A leucine on a strand, just ahead of a short Asp-Lys-Gly turn, marks one face of the target, an endoplasmic reticulum-type signal peptidase from Paenibacillus. The binder is a 113-residue nanobody, numbered sequentially rather than by an antibody scheme.

Target sequence: MLASKGYVDIPSHGVSMFPLIRTGNICRFEPFSAERLQAGDILLYLSDKGVLVGHRYCRQTRENGRTLFICKGDSQDYDDPPLTSEQLLGRLVSIRKGRVELRADGLLLAGWGKIIIRLPLLSTGIHWYLRAARKLRGMKAVT

Starting nanobody: DVQLQASGGGSVQAGGSLRLSCVASQNIESFLLMGWYRQVPGSQRERVALILDDWMMYAGSVEGRFTISRDNAKNSIYLQMNNLKPEDSAVYYCRANSGSFYWGQGTQVTVSS

A model of the two together, with the target as the first chain:
């Protein structure tokens, strides 16, 4: 009897996909075809150091005849190191936030994906917001 | 301190089958990602098959011929290799990842034409 579910649920950690994906959200990933990737999809990939990363797919590039994939965290103002197709594992299909589930193809998640990749200053603004928020919390904790 | 013990390698003629086993010294339910890699002398290790929870992924060169599986009760993962080809000859390694990565010792697979 085959028990495969065809998906995997990954708990999110950190702030790299803030504000949409936050620590403790459960991200569901499924298989995908590289030819069906669209800018704004969130990919699960295996980094060169063997770490699972869930970041937003921005674009393809070619280098020395090879196709490479460029991803980035929503709260980061820099691209991840380029990825080969062998590093790509899955595509986000939903986010569970407690008892609420948001679909990746829903208006909220799909709309955000289009906005964040087309407006790179928004990632910069999120980055600075997070740095400022940490400083304010740090100032309040120090007496 | 996790130890992985791989076995099941050997020599086989092209078209034949082998089943690799990898037994962990600890409960593998704590490892979300496990898999099989292979290395031909003079090349880097390449990914052959991964299992992420219940989700199985394969390199294109082995898709349809190889099957990875996981048995949590036996603390093991397996690689069923069917319709073997000479280009599948390599040292096969199992790997587990949970914050850190752990490798098993290699097991040689040799496919003669």
């Amino acid at each position: 009897m085959l028990a495969s579910k065809g998906y995997v649920d990954i708990p999110s950690h950190g702030v790299s996909m803030f504000p949409l994906i936050r620590t403790g959200n459960i991200c569901r990933f499924e298989p995908f075809s590289a030819e069906r990737l669209q800018a704004g999809d969130i990919l699960l990939y295996l980094s060169d150091k063997g770490v699972l990363v869930g970041h937003r797919y921005c674009r393809q590039t070619r280098e020395n005849g090879r196709t490479l994939f460029i991803c980035k965290g929503d709260s980061q103002d820099y691209d991840d190191p380029p990825l080969t197709s062998e590093q790509l594992l899955g595509r986000l299909v939903s986010i569970r936030k407690g008892r609420v589930e948001l679909r990746a193809d829903g208006l909220l998640l799909a709309g955000w994906g289009k906005i964040i990749i087309r407006l790179p200053l928004l990632s910069t603004g999120i980055h600075w917001y997070l740095r400022a928020a940490r400083k304010l919390r740090g100032m309040k904790a120090v007496t | 301190d996790v130890q992985l013990q791989a076995s099941g390698g050997g020599s086989v003629q092209a078209g034949g089958s082998l089943r690799l086993s990898c037994v962990a010294s600890q409960n593998i339910e704590s490892f979300l990602l496990m898999g099989w890699y292979r290395q031909v002398p003079g090349s880097q290790r390449e990914r052959v098959a991964l299992i992420l929870d219940d989700w199985m992924m394969y390199a294109g060169s082995v898709e349809g011929r190889f099957t990875i599986s996981r048995d949590n009760a036996k603390n093991s993962i397996y690689l069923q290799m069917n319709n073997l080809k000479p280009e599948d000859s390599a040292v096969y390694y199992c790997r587990a990842n949970s914050g850190s990565f752990y490798w098993g010792q290699g097991t040689q697979v040799t496919v003669s034409s």

Every structure and every change in binding described here is computed, not measured.

## Candidate 1: L52V

The starting nanobody has no reliable placement on the target, so its CDR2 Leu52 has no assignable contacts. What does shortening it with L52V do?

Predicted binding is weaker, and the mutation is dropped. The placement remains too uncertain to explain why.

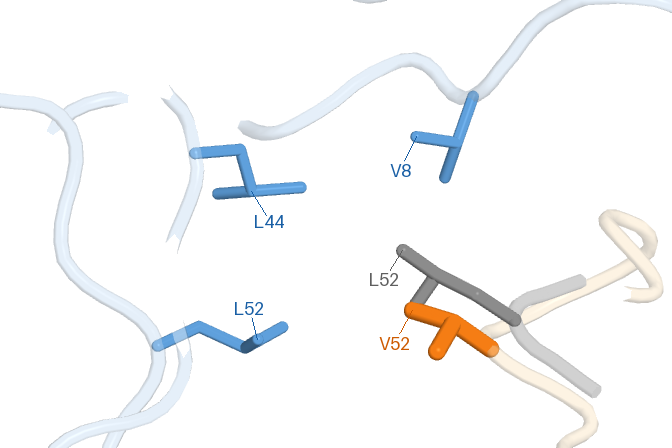
L52V near target Val8, Leu44 and Leu52, with the old side chain gray, the new one orange and target residues blue. Throughout, dashed lines are the polar contacts of just the one model drawn; the text follows the consensus of the predictions, so the two can differ.

## Candidate 2: W55N

CDR2 Trp55 likewise has no defined partner. How does W55N, trading its large ring for a small amide, fare?

It is predicted to impair binding, so tryptophan stays. Losing nonpolar surface may matter, but no dependable pose confirms this.

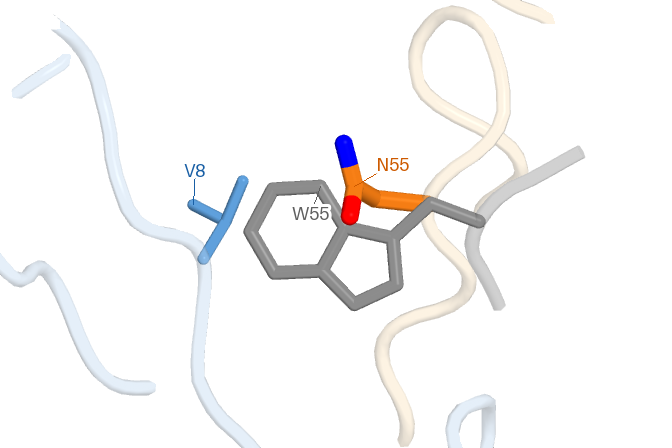
W55N near target Val8, with the old binder overlaid on the new pose.

## Candidate 3: L33R

What follows when L33R puts a charge on CDR1 Leu33, whose contacts are also unknown?

The mutation is predicted to destabilize the complex and is discarded. The binder still settles nowhere convincingly, leaving the cause open.

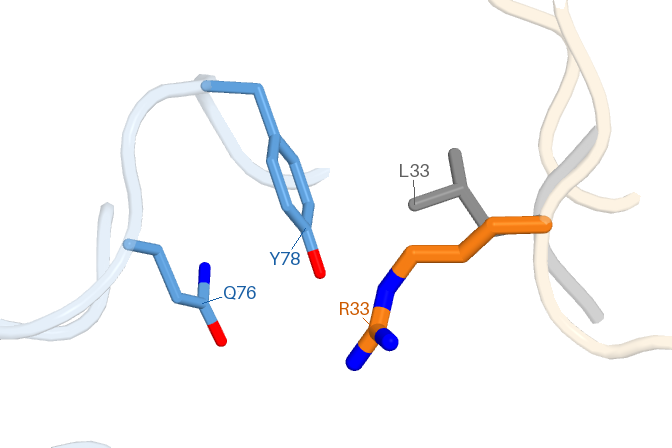
L33R near target Gln76 and Tyr78, with the old binder overlaid on the new pose.

## Candidate 4: L52A

What if L52A trims the binder's still unplaced Leu52 to a methyl group?

Predicted binding weakens, and the start remains the best design so far. Both smaller residues lose, hinting that size matters here, though no contacts support the inference.

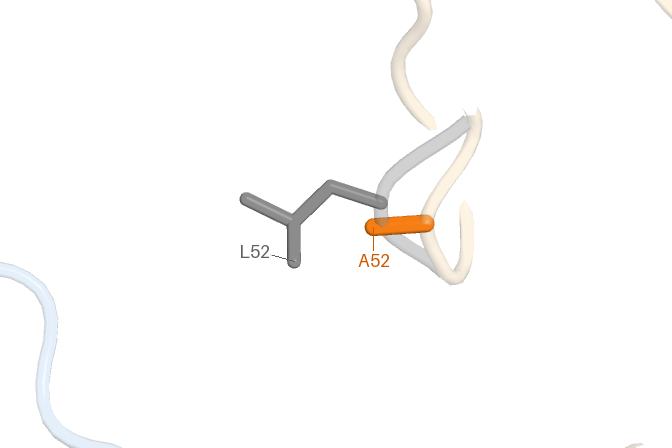
L52A in overlay, with no target residue close enough to draw.

## Candidate 5: D53R and F101I

Neither CDR2 Asp53 nor CDR3 Phe101 has established contacts. What comes of pairing the charge reversal D53R with F101I?

The pair is predicted to improve binding, and both are carried forward. A defined pose appears: binder Arg53 lies against target Val8 and hydrogen-bonds to the Asp9 backbone, while binder Ile101 meets target Gly50. Arginine offers reach and hydrogen-bond donors that aspartate lacks, but either mutation could be responsible.

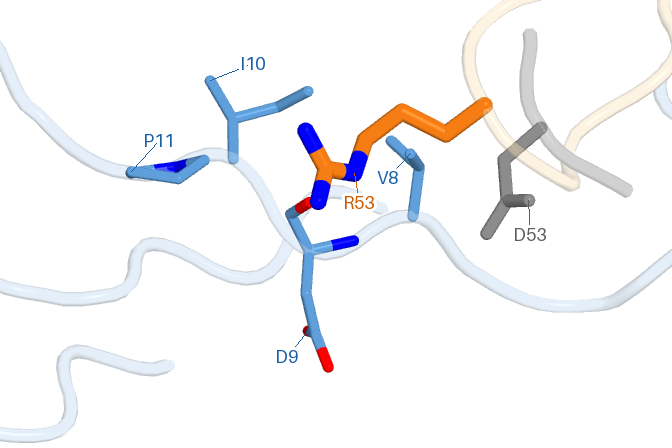
D53R beside target Val8, Asp9, Ile10 and Pro11.

## Candidate 6: Y58R and R95N

CDR2 Tyr58 shares a backbone hydrogen bond with target Leu2, and CDR3 Arg95 grazes target Leu46 and Gly50. How do Y58R and R95N fare together?

Predicted binding is weaker, so neither is kept. Neither new residue holds a lasting contact with the target, and either loss might explain the result.

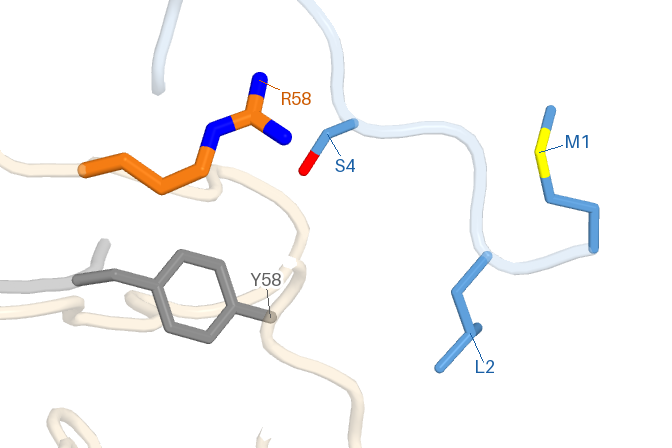
Y58R beside target Met1, Leu2 and Ser4.

## Candidate 7: A59F

CDR2 Ala59 only brushes target Met1. What does the added bulk of A59F do?

It is predicted to stabilize the complex and joins the best design so far. Phe59 itself finds no consistent partner, but framework Arg47 now rests on target Glu86 and hydrogen-bonds to the Leu88 backbone. The benefit seems indirect, perhaps a shift in how the binder sits.

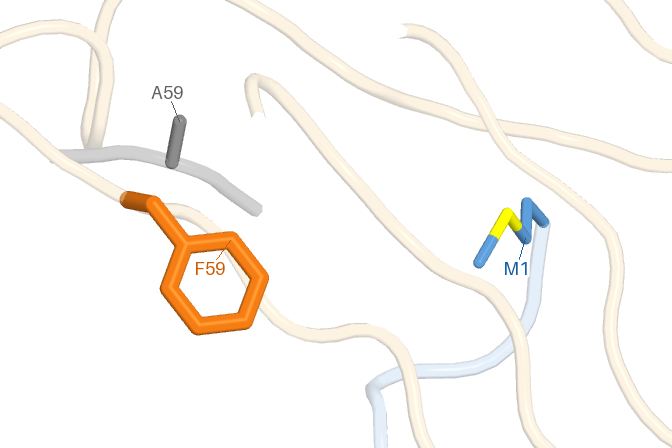
A59F near target Met1.

## Candidate 8: I101W

Binder Ile101 sits against target Lys49 and Gly50. What happens with the larger ring of I101W?

The mutation is predicted to impair binding, so isoleucine stays. Trp101 contacts target Leu46 instead of the turn, and binder Leu33 loses its hold on that leucine. The ring may be too large for the turn and displace a useful neighbor.

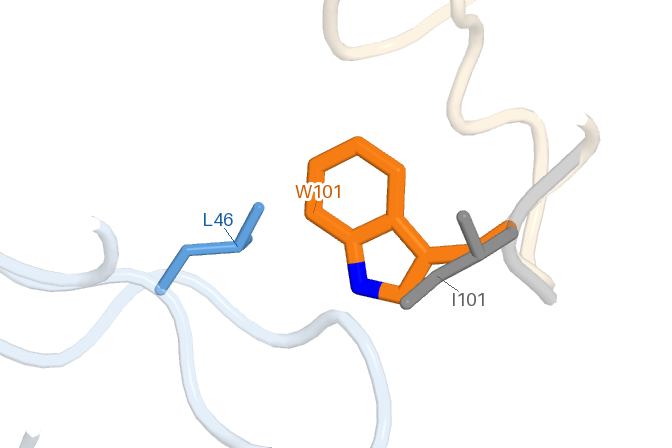
I101W near target Leu46, with the old binder overlaid on the new pose.

## Candidate 9: L33M, R95I and I101Y

Binder Leu33 contacts target Leu46, binder Arg95 skims Leu46 and Gly50, and binder Ile101 covers Lys49 and Gly50. What results from L33M, R95I and I101Y?

Predicted binding is far weaker, and all three are dropped. Met33 keeps target Leu46, Ile95 loses touch, and Tyr101 leaves the turn for Leu46. Binder Asn97 also loses its hydrogen bond to target Gly50. Releasing the turn is a plausible cause, though no single mutation can be blamed.

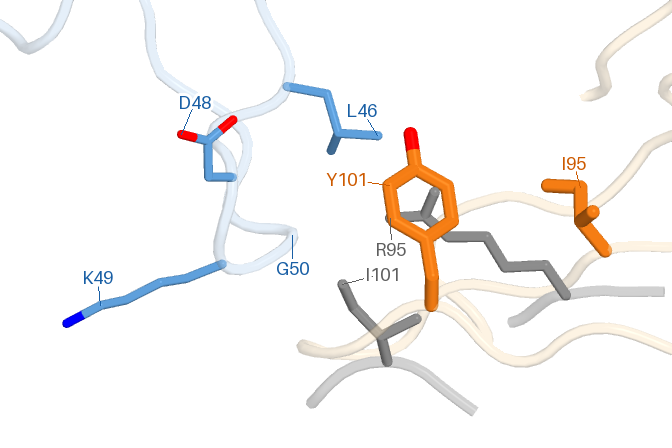
I101Y and R95I beside target Leu46, Asp48, Lys49 and Gly50.

## Candidate 10: I101H

With binder Ile101 still against target Lys49 and Gly50, how does the small polar ring of I101H compare?

Predicted binding is essentially unchanged, and isoleucine is retained. His101 keeps both contacts, suggesting that a compact ring fits the turn, while binder Leu52 parts from target Leu52.

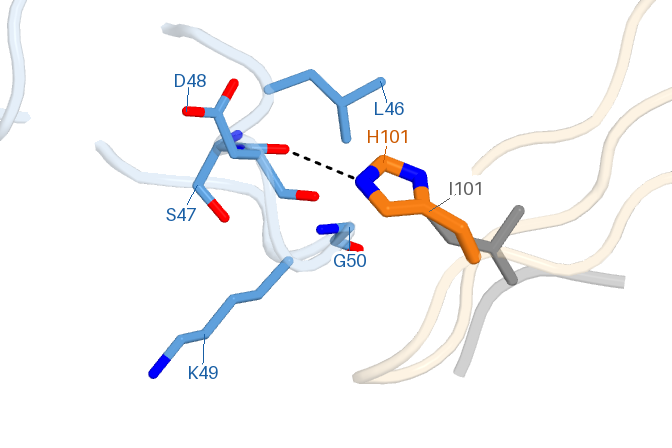
I101H beside target Leu46 through Gly50.

## Candidate 11: R95Y

Binder Arg95 has only glancing contact with target Leu46 and Gly50. What does R95Y do alone?

It is predicted to destabilize the complex greatly and is set aside. Tyr95 gains no steady partner, and binder Arg53, Asn97 and Ile101 lose contacts with target Val8, Gly50 and Lys49, respectively. Among these neighbors, the ring apparently disturbs the wider interface.

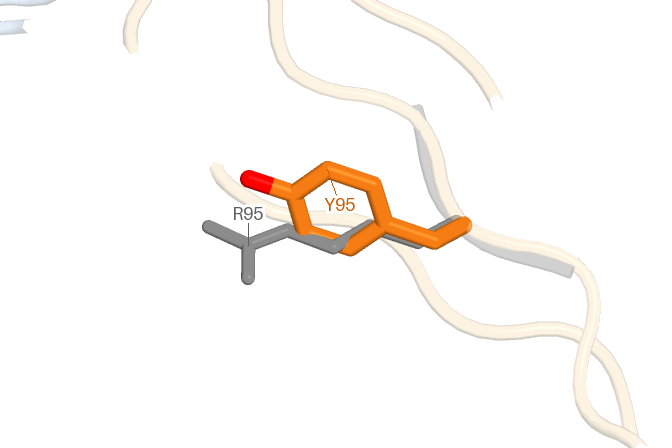
R95Y in overlay, with no target residue close enough to draw.

## Candidate 12: M56F, N97S and I101H

CDR2 Met56 touches and hydrogen-bonds to target Ser4, CDR3 Asn97 bonds to the target's Gly50 backbone, and binder Ile101 lies on the turn. What do M56F, N97S and I101H do together?

Predicted binding is stronger, and all three are adopted. Phe56 keeps its backbone bond to target Ser4, and Ser97 touches target Leu46. His101 nestles against target Leu46, Asp48 and Gly50, hydrogen-bonding to the backbones of Ser47, Asp48 and Gly50. Binder Gly99 and Ser100 add backbone bonds to the turn, although binder Leu32 leaves target Leu52. Histidine alone made no difference, so this network probably depends on the accompanying mutations.

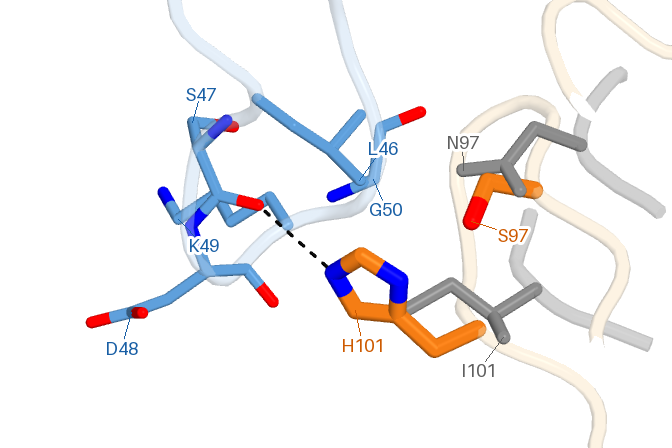
I101H and N97S beside target Leu46 through Gly50.

## Candidate 13: R95Y

Binder Arg95 now just grazes target Leu46. What does R95Y do to this design?

Here it is predicted to improve binding, and it is kept. Tyr95 presses on target Leu46. Binder Leu32 regains target Leu52, and binder Arg53 and Asp54 bond to the backbones of target Asp9 and Lys5, while binder Leu52, Ser97 and Gly99 each give up a contact. The earlier changes at 97 and 101 may let the previously disruptive ring reach the nonpolar leucine.

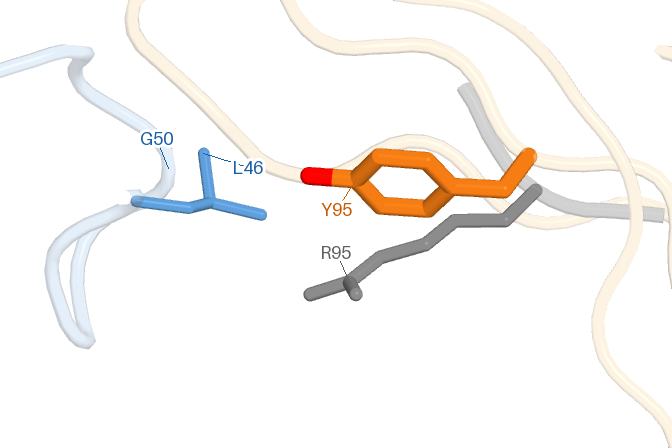
R95Y beside target Leu46 and Gly50.

## Candidate 14: F56L, M57L and S97N

Binder Phe56 lies on target Leu2 and Ser4, binder Met57 brushes Leu89, and binder Ser97 bonds to the Gly50 backbone. How do F56L, M57L and S97N fare?

They are predicted to impair binding severely, and none is kept. Leu57 and Asn97 preserve their predecessors' contacts, but Leu56 loses target Leu2 and the Ser4 hydrogen bond. Binder Asp54, Trp55 and His101 lose links to target Lys5, Gly90 and Asp48, respectively, suggesting a broad loosening that cannot be assigned to one mutation.

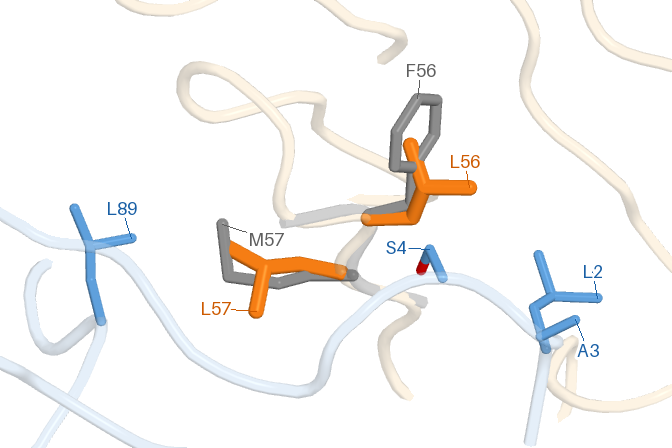
F56L and M57L near target Leu2, Ala3, Ser4 and Leu89.

## Candidate 15: F56L

Binder Phe56 contacts target Leu2 and Ser4, bonding to the latter through its backbone. What does F56L do alone?

Predicted binding is about the same, so phenylalanine stays. Leu56 loses target Leu2 but keeps both interactions with Ser4, so the ring seems dispensable. The previous loss therefore probably involves M57L, S97N or the combination.

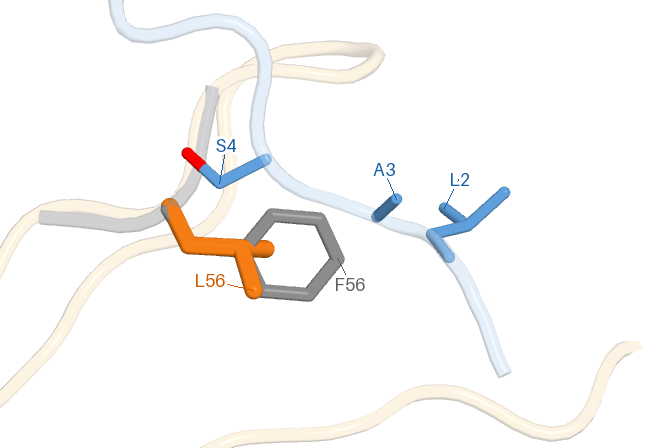
F56L beside target Leu2, Ala3 and Ser4.

## What this target wants

Candidate 13 is the best overall, carrying D53R, M56F, A59F, R95Y, N97S and F101H. Its interface is confidently modelled, and its predicted binding is far stronger than the start's.

Final nanobody: DVQLQASGGGSVQAGGSLRLSCVASQNIESFLLMGWYRQVPGSQRERVALILRDWFMYFGSVEGRFTISRDNAKNSIYLQMNNLKPEDSAVYYCYASSGSHYWGQGTQVTVSS

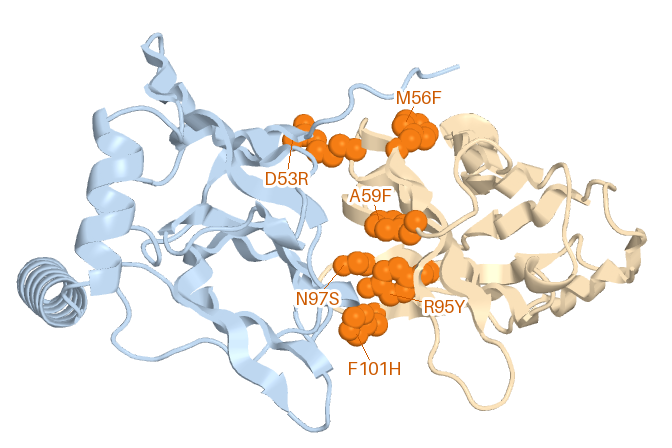
The final complex, with the target pale blue, the binder pale orange and side chains that differ from the start as orange spheres.

The predictions favor nonpolar cover for target Leu46, supplied by binder Leu33 and Tyr95, alongside compact polar residues, Ser97 and His101, that hydrogen-bond to the backbone of the adjoining turn. Binder Leu32 covers target Leu52.

In CDR2, they favor Leu52 and Arg53 against target Val8, and a broad Trp55 spanning target Gly6 to Val8, Glu30, Pro31, Leu89 and Gly90. Position 56 accepts phenylalanine or leucine while its backbone bonds to target Ser4. Salt bridges join binder Asp54 to target Lys5 and binder Arg47 to target Glu86, and binder Phe59 appears to help indirectly.

On the binder, the predictions disfavor shrinking Leu52, asparagine at 55, arginine at 33, and tryptophan or possibly other large rings at 101. Tyrosine at 95 is favored only after the joint changes at 56, 97 and 101, so a rejected mutation can merit another test once its surroundings change.